Interviewer: Which surface of the target does this minibinder cover?

Designer: It lies across helices, strands and adjoining loops of maltose alpha-D-glucosyltransferase from Actinomycetes, a surface mixing aromatic, aliphatic and charged side chains. All structures and outcomes here are computed rather than measured, with each swap judged from a predicted interface.

Interviewer: The target sequence is: MSSPASLLHWTRRMIEIRKQNPAFGLGSYTELPSSNPAVLAFLREYGDDLVLCVHNFSRFAQPTELDLRAYHARHPVELIGGVRFPAIGELPYLLTLAGHGFYWFRLRKEAQ

The starting binder, 81 residues long, is: MDPELYVEAFRNLAKAGVSVDEAYFIVLYFFLLAPNEDEKDIEYGEKVIEILSDPETSKEKIEKTIKEAQEDLNELRKLEQ

Here is the predicted structure of the unmutated complex.
């Protein structure tokens, strides 16, 4: 039940992702309000690169609704697995995160 | 530990002038200790987050706490080199 190897692996992956995505280090910061106090959500923007980070700090599954209307017609694509999520529209953007779960998305323009 | 304390610690670090990137790393480091560590490491991580999340914690104490945490984080970051 050791976490040192898991923490080292996770930290290495995070550093790799940061090197590939300059918005993490150089981008602007905008926190997104969340009705769920266990969930942290923020955006980083650098040039055309727009990254959304959502993190559930509870051990239980948690929902959040994010106001992403400024980015309508973009769709989130996970940085790690490349999974494409539904396009952002005019309604609150609902995400459910597993306990301790997180998402790191690039918000990509449609037709790309 | 109350999960909102991690969010408040992140906000307090940002208010104290810590870069968003570093604040996120620090909070995540202590968050990741909680589910997979022995009881002593969990207690240490919770103590740090309690300090960082308290709006009355002095800027000097925040800086000291970060300095100590950064030594641990820096060792992890060196593994990428």
């Amino acid at each position: 039940m050791s976490s040192p190897a898991s923490l080292l692996h996770w930290t290495r992956r995070m550093i790799e992702i940061r090197k590939q995505n300059p918005a993490f280090g150089l981008g602007s910061y905008t926190e997104l309000p969340s009705s769920n106090p266990a969930v942290l959500a923020f955006l980083r923007e650098y040039g055309d690169d727009l990254v959304l980070c959502v993190h559930n700090f509870s051990r239980f599954a948690q929902p959040t609704e994010l106001d992403l209307r400024a980015y309508h017609a973009r769709h989130p694509v996970e940085l790690i697995g490349g999974v494409r999520f539904p396009a952002i529209g005019e309604l609150p953007y609902l995400l459910t995160l597993a306990g301790h779960g997180f998402y790191w998305f690039r918000l990509r323009k449609e037709a790309q | 530990m109350d999960p909102e304390l991690y969010v408040e610690a992140f906000r307090n670090l940002a208010k104290a002038g810590v870069s968003v990137d570093e604040a996120y790393f620090i909070v995540l480091y202590f968050f990741l200790l909680a589910p997979n560590e022995d009881e002593k490491d969990i207690e240490y991580g919770e103590k740090v987050i309690e300090i960082l999340s308290d709006p009355e914690t002095s800027k000097e104490k925040i800086e000291k706490t970060i300095k100590e945490a950064q030594e641990d984080l820096n060792e992890l970051r060196k593994l990428e080199q």

What does the swap D21F do in the binder's second helix?

Designer: Predicted affinity is about the same, so the starting design stays. Aspartate forms a salt bridge with target R18, whereas phenylalanine rests against target M14, R18 and F24. The added nonpolar contact may offset the lost charge pairing.

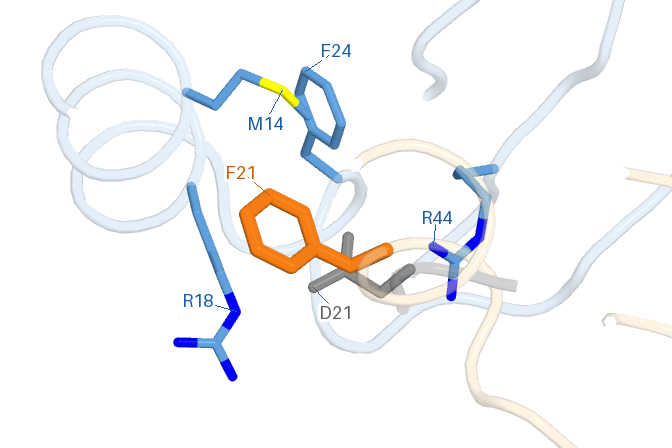
D21F near target M14, R18, F24 and R44, with the old side chain gray, the new one orange and target residues blue. Each close-up shows one of several predicted models, with close polar atoms joined by dashes; the text follows the consensus of the predictions, so the two can differ.

Interviewer: And Y6F, in the first helix?

Designer: It comes out level in the prediction and is not kept. Either ring lies against F57 in a target loop, suggesting that the tyrosine hydroxyl adds little.

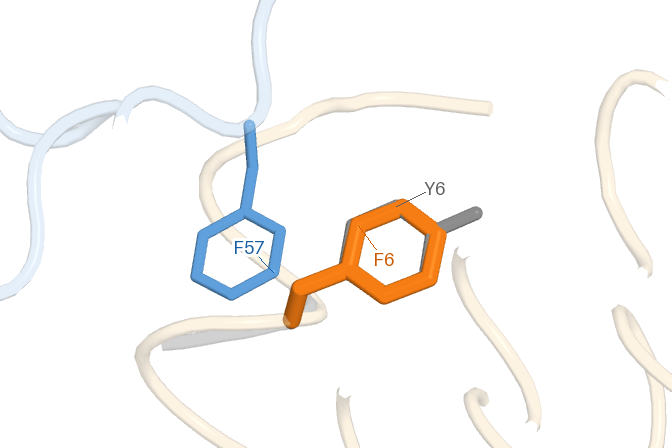
Y6F beside target F57.

Interviewer: What about F10Y in the first helix, with N36V in a loop?

Designer: That design comes out behind. The tyrosine keeps the contacts with target Y29 and L40 and adds a hydrogen bond to that Y29. Valine gives up the asparagine's contact with target S3, and binder V20 and F25 lose target R44 and M14, respectively. These losses may outweigh the new bond, though neither swap can be blamed alone.

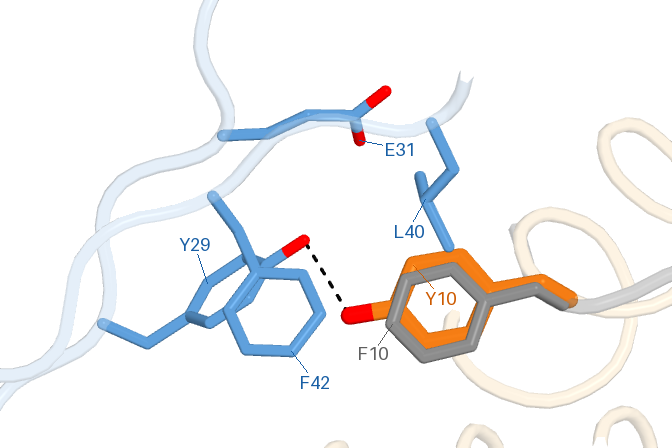
F10Y with target Y29, E31, L40 and F42.

Interviewer: How does Y6I fare?

Designer: Predicted affinity is far lower. Tyrosine leans on target F57, but with isoleucine the model cannot place the binder reliably. Since phenylalanine is tolerated, this position probably needs a flat aromatic ring, and being hydrophobic is not enough.

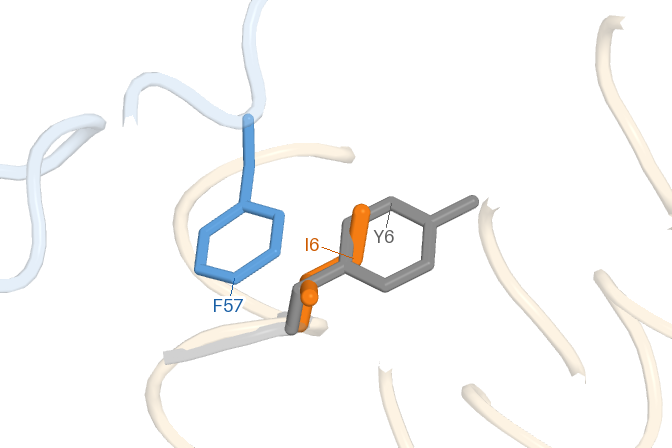
Y6I beside target F57.

Interviewer: Suppose Y24F in the second helix comes with E37F in the loop and E80N in the fourth helix?

Designer: Together they are predicted to destabilize the complex. Without its hydroxyl, binder residue 24 still touches target H55 and W104 but cannot hydrogen bond to them. Binder F37 gains contact with target P4 and L7, while N80 loses the glutamate's salt bridge to target R12. Either polar loss could contribute.

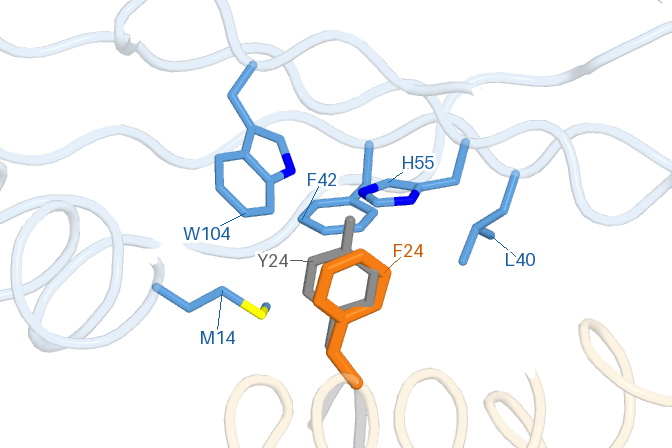
Y24F among target M14, L40, F42, H55 and W104.

Interviewer: What happens with Y24M, V27L and E37Q?

Designer: This design is far less likely to bind, by the model. In the starting binder's second helix, Y24 hydrogen bonds to target H55 and W104, and V27 meets target F57; E37 only grazes the target. Losing the tyrosine's ring and hydroxyl is a plausible cause, but there is no trustworthy structure to show new contacts.

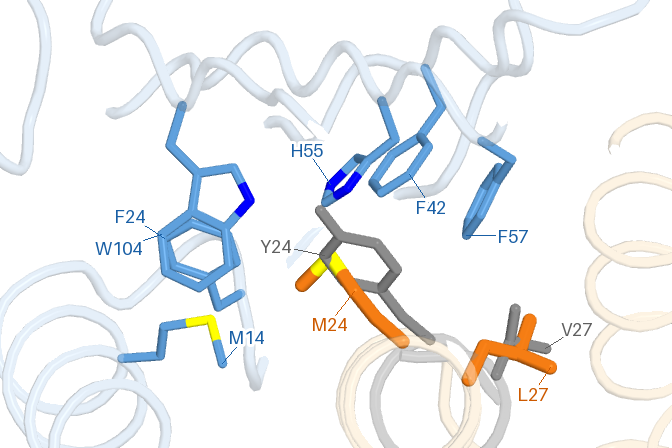
Y24M and V27L with target M14, F24, F42, H55, F57 and W104.

Interviewer: And L28V alone, in the second helix?

Designer: It comes out ahead in the prediction and becomes the best design so far. Leucine touches target W10, M14, H55 and F57, while valine keeps just W10 and F57. Binder V7 and Y24 also lose some packing, so the contacts don't explain the gain. Perhaps a smaller side chain lets the helix sit more comfortably.

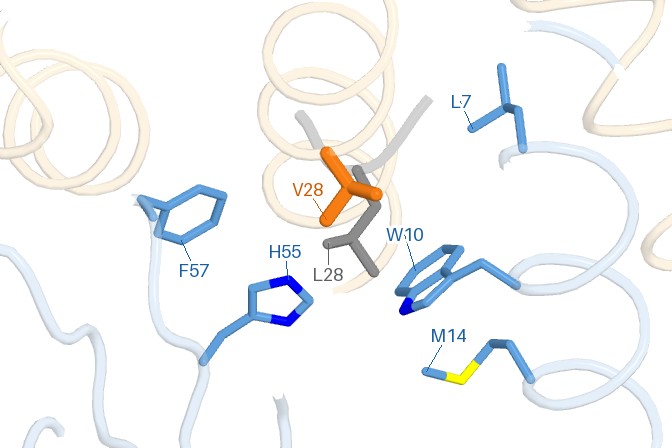
L28V among target L7, W10, M14, H55 and F57.

Interviewer: With V28 carried forward, what do F10V, E37H and L79P do?

Designer: They lower predicted affinity sharply. Binder F10 spans target Y29, L40 and F42, whereas valine reaches only L40. Neither residue at binder position 37 holds a steady contact. L79 merely brushes the target, but proline there loses even that and could distort the fourth helix, since it lacks a backbone amide hydrogen.

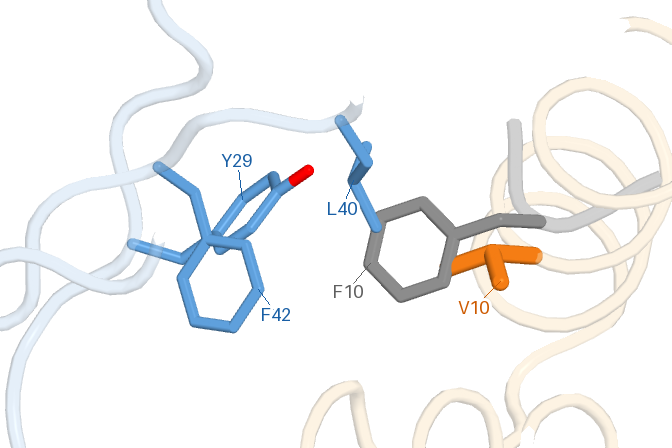
F10V with target Y29, L40 and F42.

Interviewer: How about F31I and L32I, further along the second helix?

Designer: The pair falls far behind the best design so far. Binder F31 normally lies against target F57, S58 and H100, and L32 against target L7. With the isoleucines, the binder's placement is too uncertain to read. Their branching near the backbone may fit poorly here.

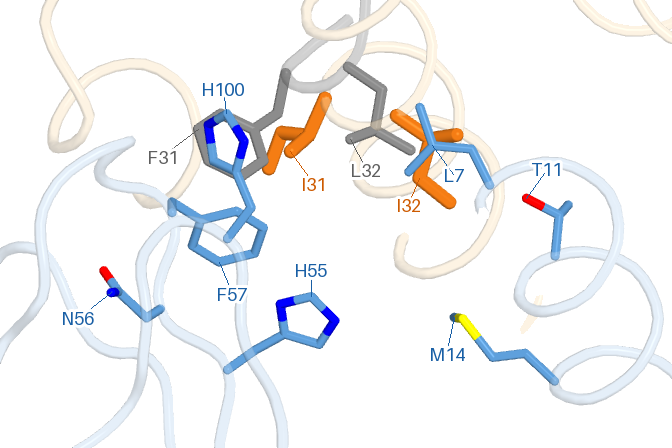
F31I and L32I with target L7, T11, M14, H55, N56, F57 and H100.

Interviewer: What follows from P3V, L32M and L76P?

Designer: They are predicted to destabilize the complex greatly. Binder P3, early in the first helix, nestles against target A38, F57 and S58, while valine only skims F57. Methionine leaves target L7, proline in the fourth helix makes no lasting contact, and the whole binder shifts. Any of these swaps could be responsible.

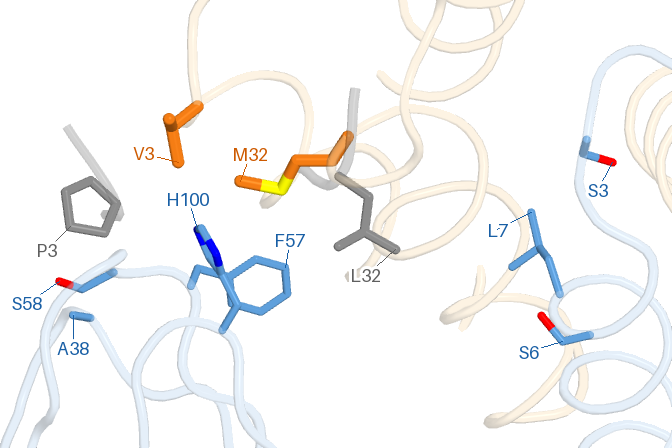
L32M and P3V with target S3, S6, L7, A38, F57, S58 and H100.

Interviewer: And R11Y in the first helix, paired with L79W?

Designer: Predicted affinity is much lower. Tyrosine still touches target E31 but cannot reproduce the arginine's salt bridge. Tryptophan settles against target L8, which leucine hardly reached, and the binder changes position. The lost charge or the added bulk might be the cause.

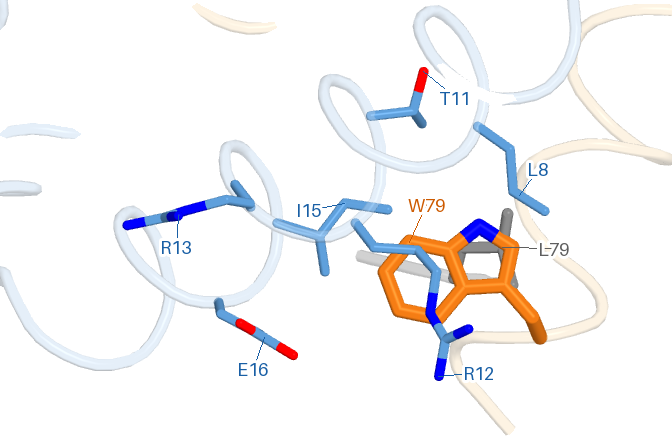
L79W near target L8, T11, R12, R13, I15 and E16, with the old binder laid onto the new pose.

Interviewer: What about F31N with N36G?

Designer: By the model, this design is more likely to bind, and both swaps join V28 in the best design so far. Binder N31 stays against target F57 and adds hydrogen bonds to its backbone and to target H100, which phenylalanine cannot offer. Glycine drops the contact with target S3 but may let the loop relax. The new bonds are an appealing explanation, although the swaps arrive together.

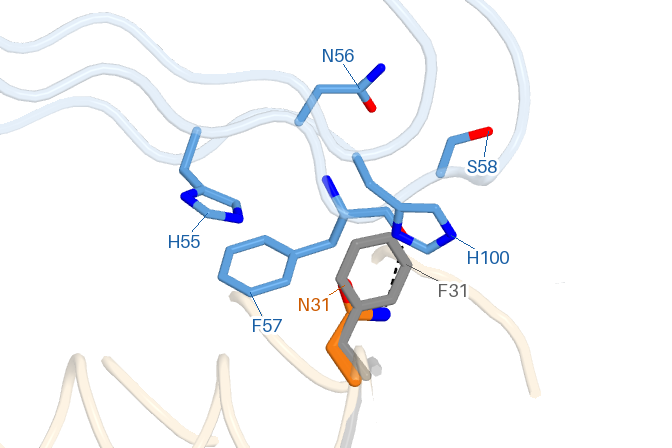
F31N with target H55, N56, F57, S58 and H100.

Interviewer: From there, how do F25L and N31Q do, both in the second helix?

Designer: They come out behind in the prediction. Leucine loses the phenylalanine's contact with target W10. The longer glutamine hydrogen bonds to target H55 instead of the F57 backbone and H100. Amide reach may therefore matter, though F25L could share the blame.

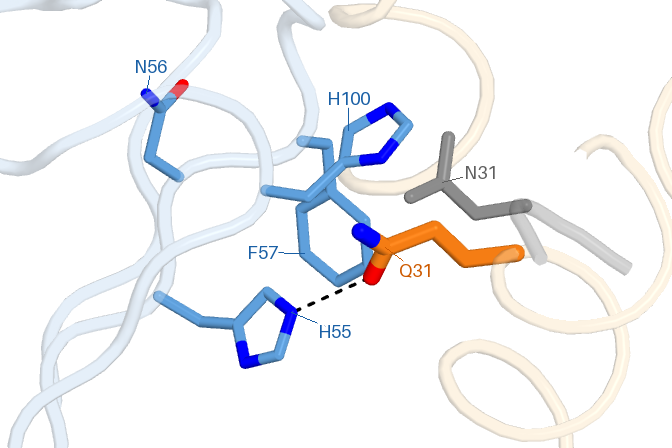
N31Q with target H55, N56, F57 and H100.

Interviewer: What is the effect of F25D, P35A and E80L?

Designer: Predicted affinity is far higher, making this the best design so far. Binder residue 25 trades contact with target W10 for a salt bridge to R18. At the second helix's end, alanine meets target H100, where proline touched target M1 and S2. Binder E80 has no steady partner by this stage, but leucine lies along target L8, T11 and R12, and binder L76 gains target L8. Charge pairing and nonpolar packing may both help, and their shares cannot be separated.

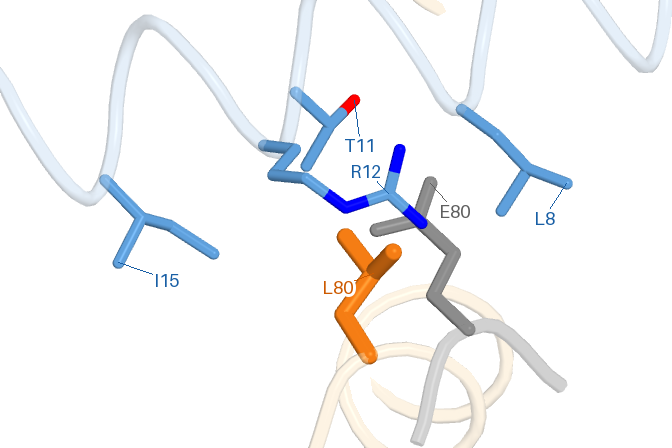
E80L near target L8, T11, R12 and I15, with the old binder laid onto the new pose.

Interviewer: And N31I by itself on that design?

Designer: It is predicted to destabilize the complex severely. Isoleucine touches target L7, F57 and H100 but cannot make the asparagine's hydrogen bonds, and binder Y24 loses its bond to target W104. This swap isolates position 31 and supports the idea that a short polar side chain suits these target loops.

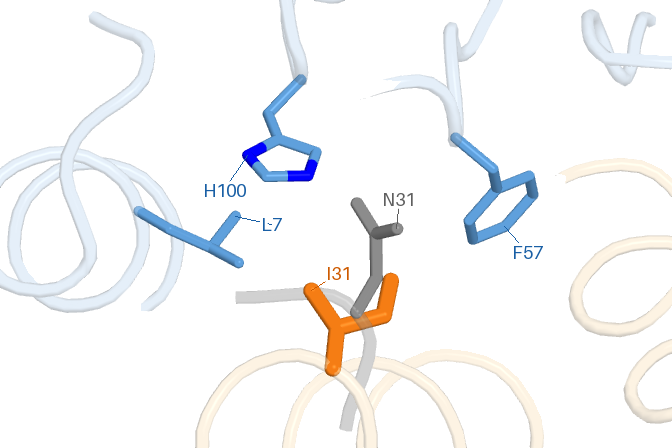
N31I with target L7, F57 and H100.

Interviewer: How do V27E and L32Y compare?

Designer: That design lands far behind in the prediction. Glutamate still touches target F57, but puts a charge against the ring, which is probably costly. Tyrosine keeps target L7 while losing the leucine's contact with target H100 and its backbone hydrogen bond to target S3. Binder V28 also loses F57.

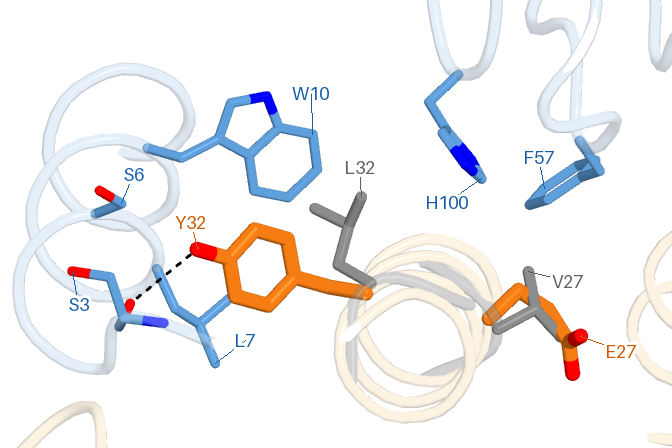
L32Y and V27E with target S3, S6, L7, W10, F57 and H100.

Interviewer: Which design is best overall?

Designer: The one carrying F25D, L28V, F31N, P35A, N36G and E80L. It comes out far ahead of the start, with a confidently predicted interface.

Its sequence is: MDPELYVEAFRNLAKAGVSVDEAYDIVVYFNLLAAGEDEKDIEYGEKVIEILSDPETSKEKIEKTIKEAQEDLNELRKLLQ

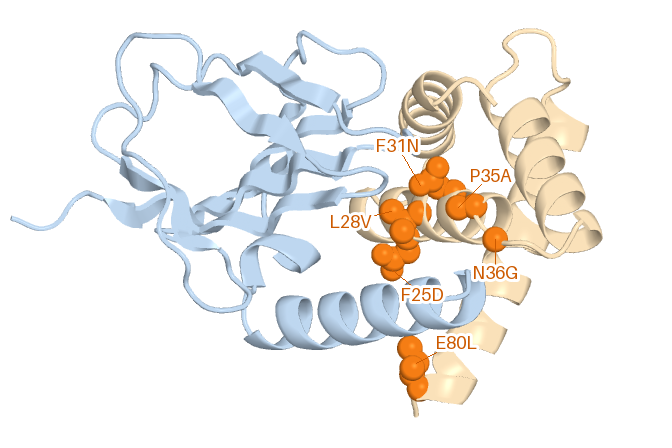
The whole final complex, with the target pale blue, the binder pale orange and side chains that differ from the start as orange spheres.

Interviewer: So what does this target want from a binder?

Designer: The predictions favor surrounding target F57 with an aromatic ring at binder position 6, valine over leucine at 28, and a hydrogen-bonding asparagine at 31. Single swaps support each of those.

The rest is less certain because it comes from combined swaps. In the binder's first helix, the model favors P3 against the target loops, F10 across the strands and R11 paired with target E31. In the second, it favors Y24 bonding to target H55 and W104, nonpolar V27 and L32, and D25 facing target R18. In the fourth, it favors leucines at 76 and 80 along the target's first helix.

The predictions argue against isoleucine at 6 or 31 and, more tentatively, against charge at 27, a small side chain at 10, losing the hydroxyl at 24, or proline in the fourth helix.